# Shaping a minibinder against YbeY

YbeY is a bacterial endoribonuclease involved in ribosomal RNA maturation. Here it is the target of a 77-residue minibinder.

Target sequence: MKIELENNSHVKCNEKGIQSVAEFALNKLGIHPDSELAIRLVTEEEISELHVKWMNLPGPTDVLSFPMDEMKPNSASNGPGIIGDIVLCPAFAEKNGKQSLEKELELLTVHGVLHLLGYDHQEILDEEIMFKLQEDFLNQWRMKV

Starting binder: MRRLRALLRALRRYVDDDFDDDFSPDFLLEIFERKIRRWVERYGDSGRAFRMRVYDRDGNRAVYVFDPDRNRLFRRR

Predicted structure:
Amino acid sequence: MKIELENNSHVKCNEKGIQSVAEFALNKLGIHPDSELAIRLVTEEEISELHVKWMNLPGPTDVLSFPMDEMKPNSASNGPGIIGDIVLCPAFAEKNGKQSLEKELELLTVHGVLHLLGYDHQEILDEEIMFKLQEDFLNQWRMKV
Amino acid sequence: MRRLRALLRALRRYVDDDFDDDFSPDFLLEIFERKIRRWVERYGDSGRAFRMRVYDRDGNRAVYVFDPDRNRLFRRR
């Protein structure tokens, strides 16, 4: 995977861990290994501006996901694509999360990857599918490290 | 090329409509200009309409579609 990460959040994070868990999830989802993902770590002010502008919802959030090619799981035979952008806010994740910042960012990264591939959780059955994958990927990845 | 310019102009109109003249939203534009350029490179000749989706942590989503007849971005959801 070509995973570009830019940290403009002014919070020191395990950036290699974020890239590694994103790559793990994408590989498990059957995405072509030459596909591209962008990850941006931003301030609370920056993510709040994105949240208001593009979702018309107030306040900060810890993650926003912006799909590009609308890639689907198990699509590696279709060749590489541009998966999209994940925007993370470490400062808000630290305040809002129930675990260490490192573990929270790992969770949010997998959550964002799943959204980029068309998973959502607006319906109960869709939620069960998405959150099960999220939990399985985190457990499997953490056992390997 | 003309499709790329139309999309970029529509994006800038959408972003500029909600912001004061004294505030430059360059960060907001950077992500979406890059997305539009890459979309046009891959799908510009396909007849596919440009779509963009945004998701937050809580499962809220927004969908934007470019209308080529009006040269504007519209939020569908």

The site on the target combines a helix bearing L50, K53 and W54, an exposed strand running from V63 to P67, and a rim of charged residues including R40, D69, E70 and D85.

All structures and binding outcomes here come from computer prediction, not from experiment. Each mutant is built on, and compared with, the best design so far, called the reference. Changes always refer to the binder.

## 1. D18E/V54I

The binder's D18, in its first helix, forms a salt bridge with the target's K53. V54, in its first strand, rests on the target's M55 and F66. With D18E/V54I, the predicted hold on the target tightens, and this becomes the reference.

E18 has no steady contact, so the salt bridge appears dispensable. I54 keeps valine's partners and may fill the hydrophobic space better, though the two changes cannot be separated.

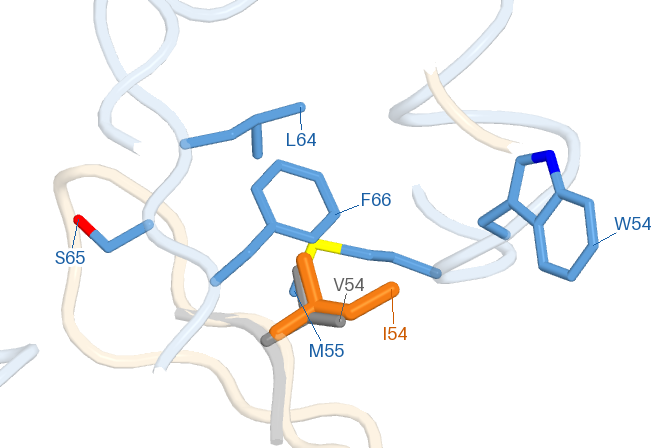
V54I beside the target's W54, M55, L64, S65 and F66, with the old side chain in gray, the new one in orange and target residues in blue. The close-ups each come from a single predicted structure, whose polar contacts are dashed; the text goes by what most predictions agree on, which may be fewer bonds.

## 2. R53I

In the reference, the binder's strand residue R53 lies against the target's P67. R53I strengthens modelled binding and is carried forward.

I53 touches the same proline. A compact hydrophobic side chain that favors strands plausibly suits that nonpolar ring better than a flexible, charged one.

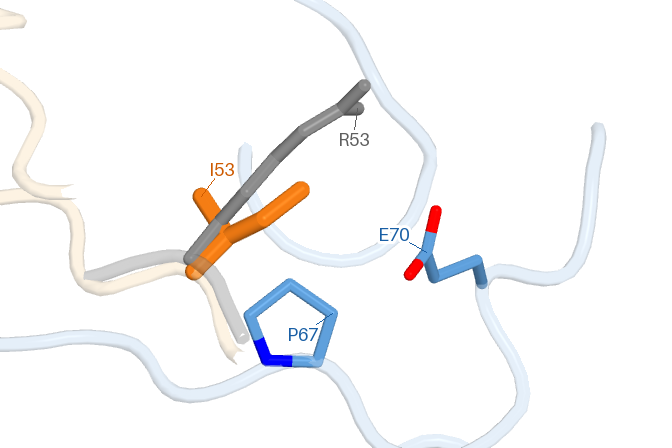
R53I with the target's P67 and E70.

## 3. P25K

P25, in the loop before the binder's second helix, sits against the target's E46 and E49. P25K sharply weakens predicted binding, so the reference stays.

Despite those acidic neighbors, K25 finds no steady partner, and the binder's D21 ends up near the like charges of the target's E45 and E49. Proline's rigidity may have been keeping this loop in position.

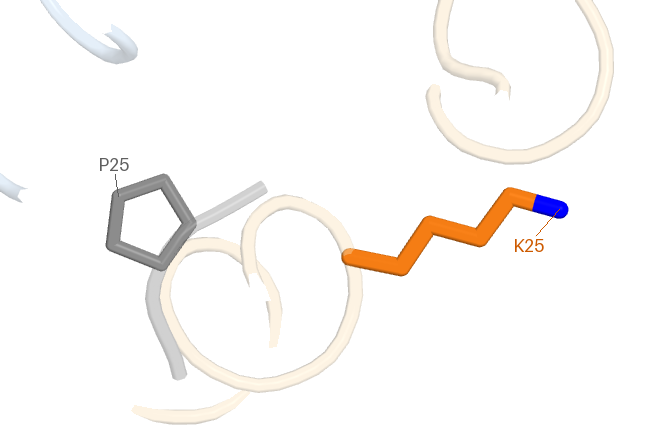
P25K, with the old binder laid onto the new pose.

## 4. F27L/L28V/R42K

These positions lie in the binder's second helix. On the target, F27 touches R40, V42, E46, L50 and V87, L28 touches L50, W54 and F66, and R42 pairs with D69. Introduce F27L/L28V/R42K and what you get is an improvement in computed binding, and a new reference.

L27 retains the target's R40, L50 and V87, V28 keeps leucine's partners, and K42 preserves the salt bridge. The binder's D26 and L29 now reach the target's W54, D26 through a hydrogen bond. Smaller side chains may let the helix settle more snugly, but the credit belongs to the set.

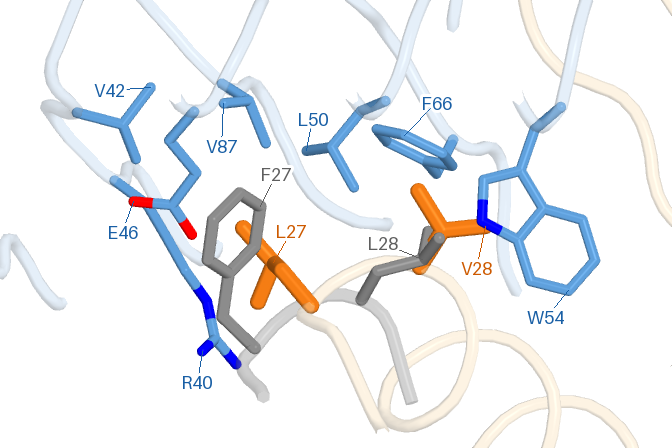
F27L and L28V with the target's R40, V42, E46, L50, W54, F66 and V87.

## 5. F19Q/V28M

The binder's loop residue F19 leans on the target's K53 and W54, while V28 nestles among its L50, W54 and F66. With these changes, predicted affinity decreases, and both are dropped.

Q19 hydrogen-bonds to the backbone of the target's K53 but leaves W54, and M28 loses L50. A polar contact seems a poor exchange for this hydrophobic packing, although either change could be responsible.

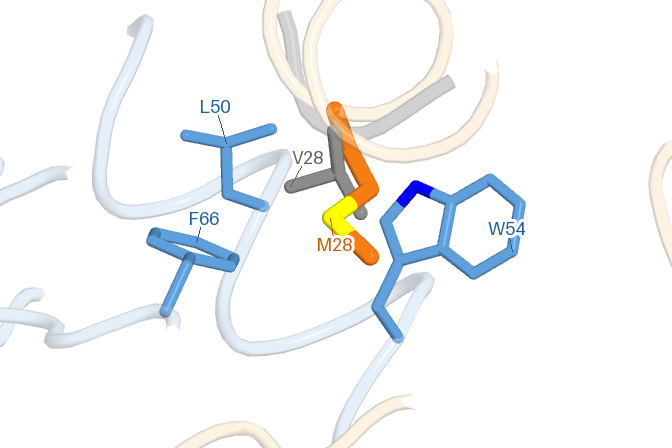
V28M with the target's L50, W54 and F66.

## 6. V15P/V28L

V15, in the binder's first helix, only grazes the target's W54, whereas V28 contacts L50, W54 and F66. The predicted change in binding for V15P/V28L is a large decrease, and the reference stands.

P15 just brushes the target's K53, and L28 misses F66. The binder's F19 loses its packing, and D26 its hydrogen bond to W54. Earlier references carried leucine at 28, so suspicion leans toward the helix-breaking proline, without proof.

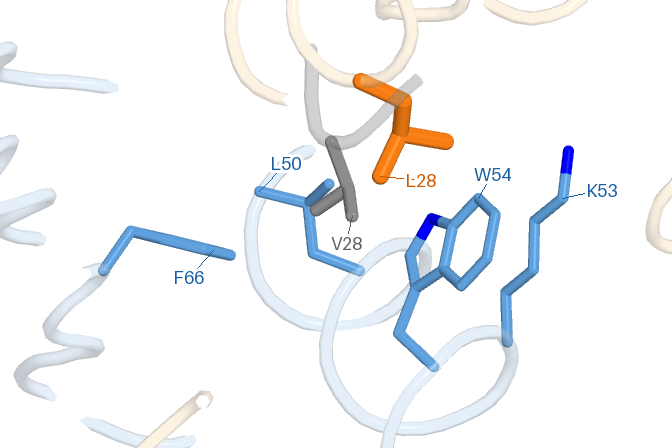
V28L with the target's L50, K53, W54 and F66.

## 7. W39F/F66Y

Neither W39, in the binder's second helix, nor its own F66, in the second strand, steadily touches the target. With W39F/F66Y, the modelled hold is about the same, and the reference is retained.

Both replacements remain aromatic and out of contact, which probably explains the tolerance.

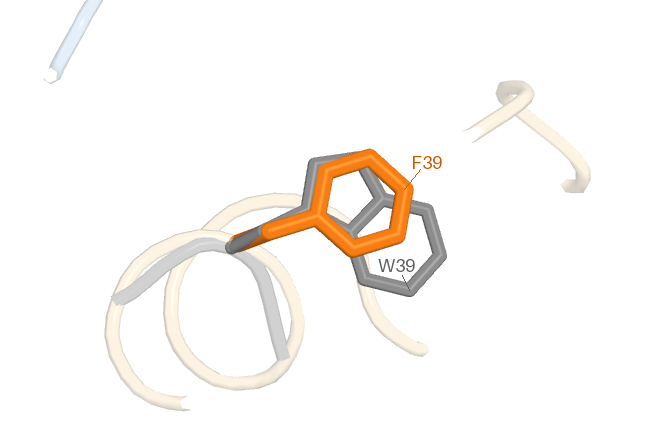
W39F in the binder, with no target residue near enough to draw.

## 8. L29V/L73I/F74Y

The binder's L29 rests on the target's W54, while L73 and F74, in its third strand, have no steady target partners. These changes leave predicted binding roughly as it is and are not kept.

V29 still reaches the tryptophan, so a smaller hydrophobic residue seems sufficient. I73 and Y74 stay off the interface.

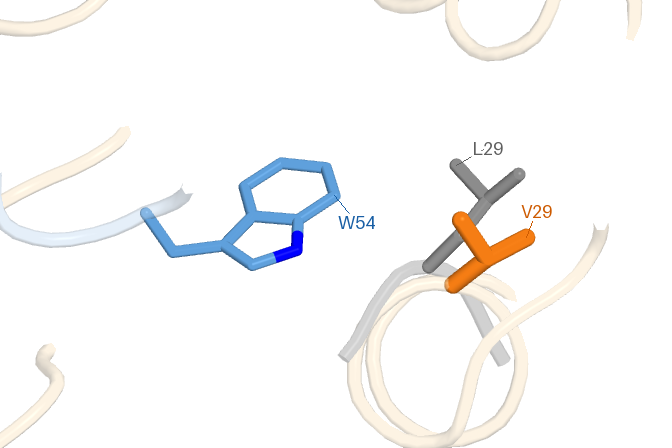
L29V beside the target's W54.

## 9. L7I/A62V/F66Y

A62, in the binder's second strand, touches the target's M55. The binder's L7, in the first helix, and F66 make no steady contact. L7I/A62V/F66Y weakens computed binding and is set aside.

V62 still meets M55, and I7 and Y66 remain out of contact. Elsewhere, the binder's R57 loses its contacts with the target's T61 and L108. The local contacts at the changed positions do not explain the decline.

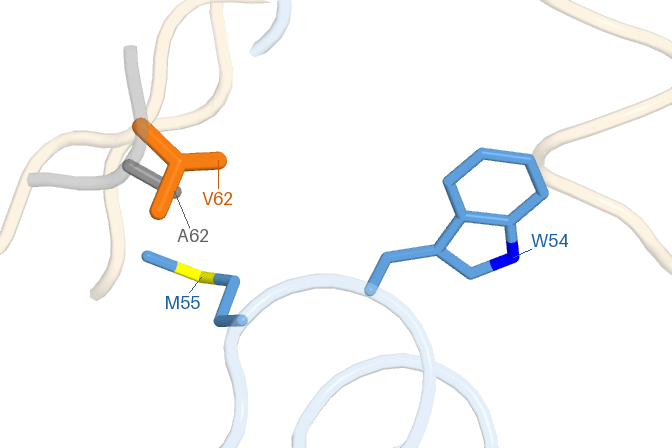
A62V with the target's W54 and M55.

## 10. E30V/I31W

In the binder's second helix, E30 forms a salt bridge with the target's R40, and I31 lies against its F66 and D85. Make these changes and what you get is a steep decline in predicted binding, so neither is adopted.

V30 has no steady partner. W31 adds R40 to isoleucine's contacts, but the binder's L27 loses R40, and D26 lets go of L50 and W54. The missing charge pair, the bulky ring or both may unseat the helix.

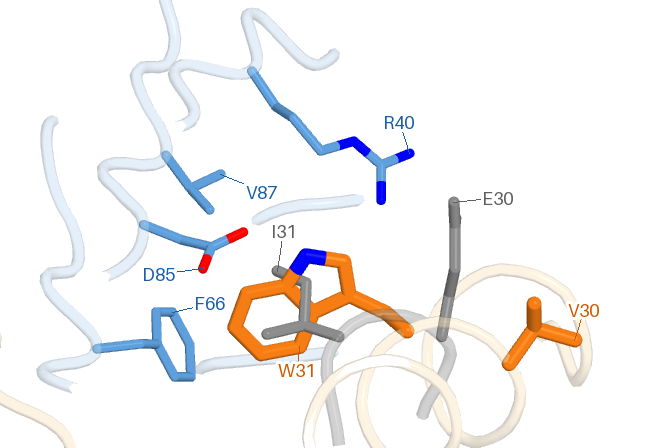
E30V/I31W with the target's R40, F66, D85 and V87, the old binder laid onto the new pose.

## 11. F19Y/L27F/D56R

The binder's F19 touches the target's K53 and W54, and L27 touches R40, L50 and V87. D56, in the first strand, hydrogen-bonds to the target's H51 and rests on M55. With all three changed, affinity is expected to fall, and the reference holds.

F27 adds the target's V42, and R56 keeps its partners while reaching L57 and H115. However, Y19 and the binder's D26 both lose W54. The added reach apparently fails to offset poorer packing around that tryptophan, though no single change is isolated.

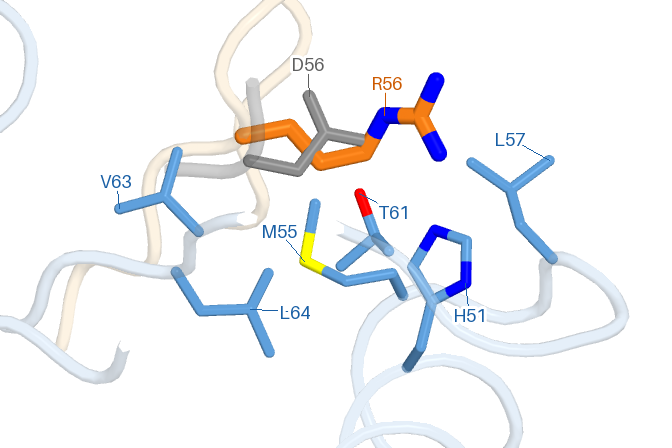
D56R with the target's H51, M55, L57, T61, V63 and L64.

## 12. S24K/Y43H

The binder's loop residue S24 skims the target's K53, and Y43, in the second helix, skims D69. Predicted binding shows no real change, and the reference stays.

Neither K24 nor H43 makes a steady contact, suggesting that the original glancing ones contribute little.

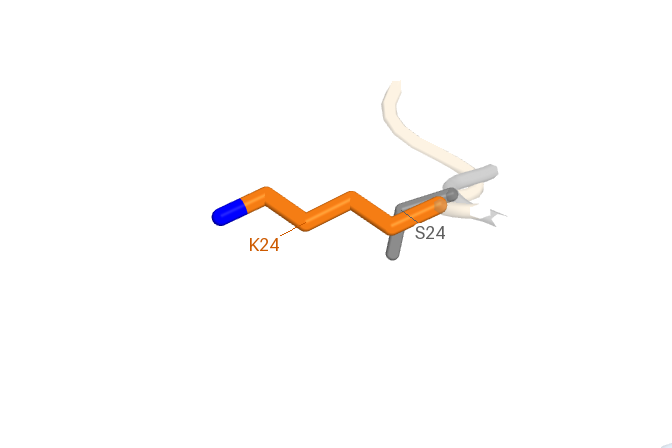
S24K in the binder, with no target residue within drawing range.

## 13. W39F/A62V/L73I

Of these binder positions, only A62 steadily meets the target, at M55. With W39F/A62V/L73I, the computed hold is essentially unchanged, and nothing is carried forward.

V62 keeps that contact, while F39 and I73 gain none. Since A62V is tolerated here and F66Y in mutant 7, the decline in mutant 9 may stem from L7I or from that particular combination.

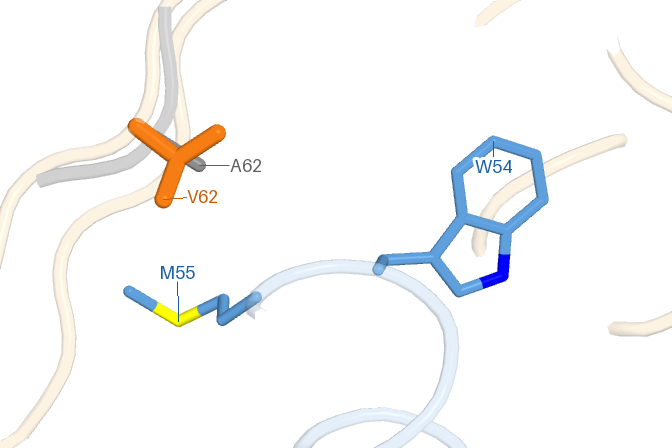
A62V next to the target's W54 and M55.

## 14. F50L

F50 sits in the loop before the binder's first strand, without steady target contact. F50L leaves modelled binding about where it was, so phenylalanine stays.

L50 in the binder is also off the interface, where an aromatic ring seems unnecessary.

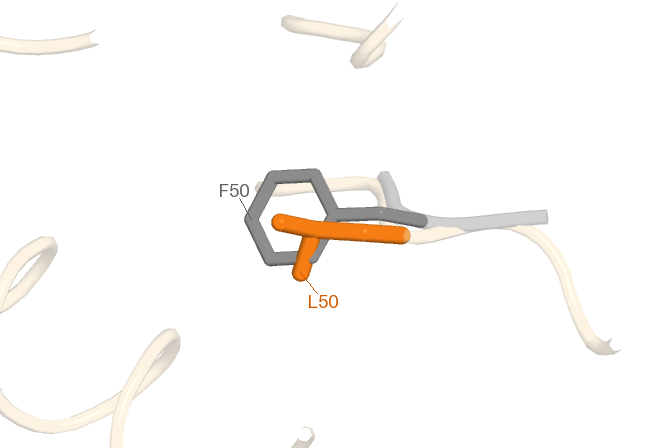
F50L in the binder, with no target residue close enough to show.

## 15. M1S/A62V

The binder's terminal M1 has no steady partner, and A62 touches the target's M55. M1S/A62V has little effect on predicted binding and is not retained.

S1 stays free and V62 again meets M55, where extra bulk appears to bring no benefit.

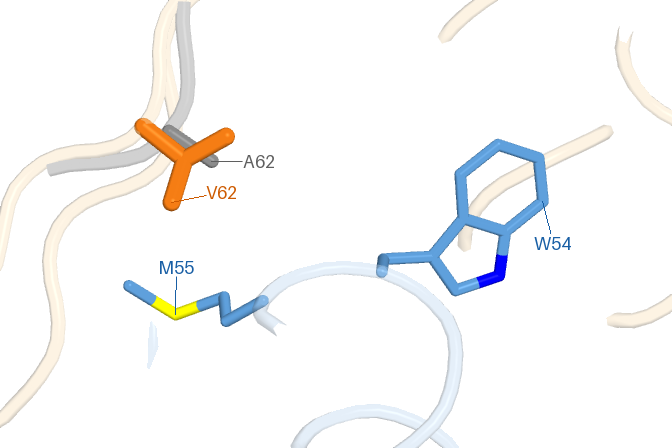
A62V alongside the target's W54 and M55.

## 16. R48K

R48, in a binder loop, makes no steady contact with the target. Introduce R48K and there is no appreciable shift in computed binding, leaving the reference in place.

K48 preserves the charge and likewise has no target partner, so little difference would be expected.

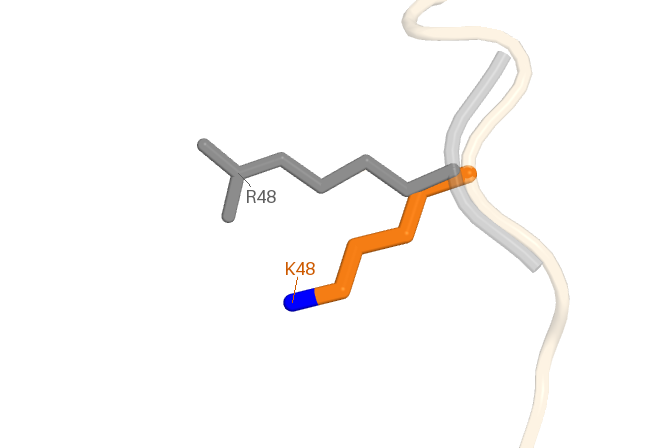
R48K in the binder, with no target residue near enough to appear.

## What this target wants

The best design overall is mutant 4, which carries D18E/F27L/L28V/R42K/R53I/V54I. It has a confidently modelled interface and is predicted to bind far better than the start.

Final binder: MRRLRALLRALRRYVDDEFDDDFSPDLVLEIFERKIRRWVEKYGDSGRAFRMIIYDRDGNRAVYVFDPDRNRLFRRR

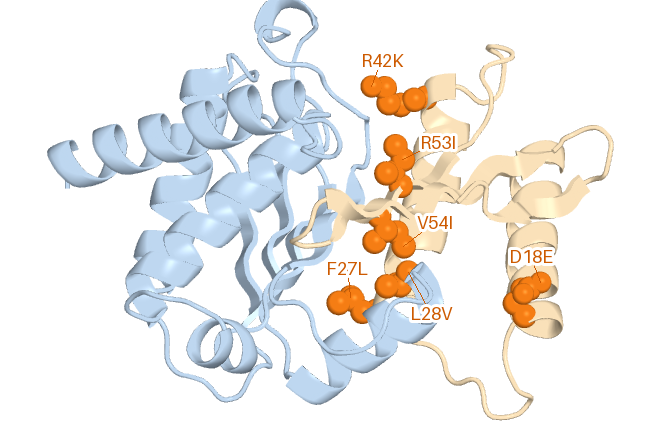
The whole final complex, with the target in pale blue, the binder in pale orange and side chains that differ from the start as orange spheres.

The predictions favor close hydrophobic packing around the target's L50, W54 and F66. The binder supplies it with phenylalanine at 19 and modest aliphatic residues at 27, 28, 29 and 31, while D26 hydrogen-bonds to W54. In the binder's first strand, isoleucine suits 53, against the target's P67, and 54, against M55 and F66.

The binder's Y55 and R57 pair backbone to backbone with the target's S65 and V63, and R57 also forms salt bridges with D62 and E104. Neither was varied, so their importance is inferred from the model. Around the rim, the binder's acidic E30 meets the target's R40, and basic residues at 34, 35, 38, 42 and 51 meet D85, D69 and E70.

The predictions argue against replacing P25 with lysine. From combined changes, they also caution against proline in the first helix, losing the charge at 30, more polar residues at 19, and extra bulk at 27, 28 or 31. Conservative swaps away from the interface are mostly tolerated but bring no predicted gain.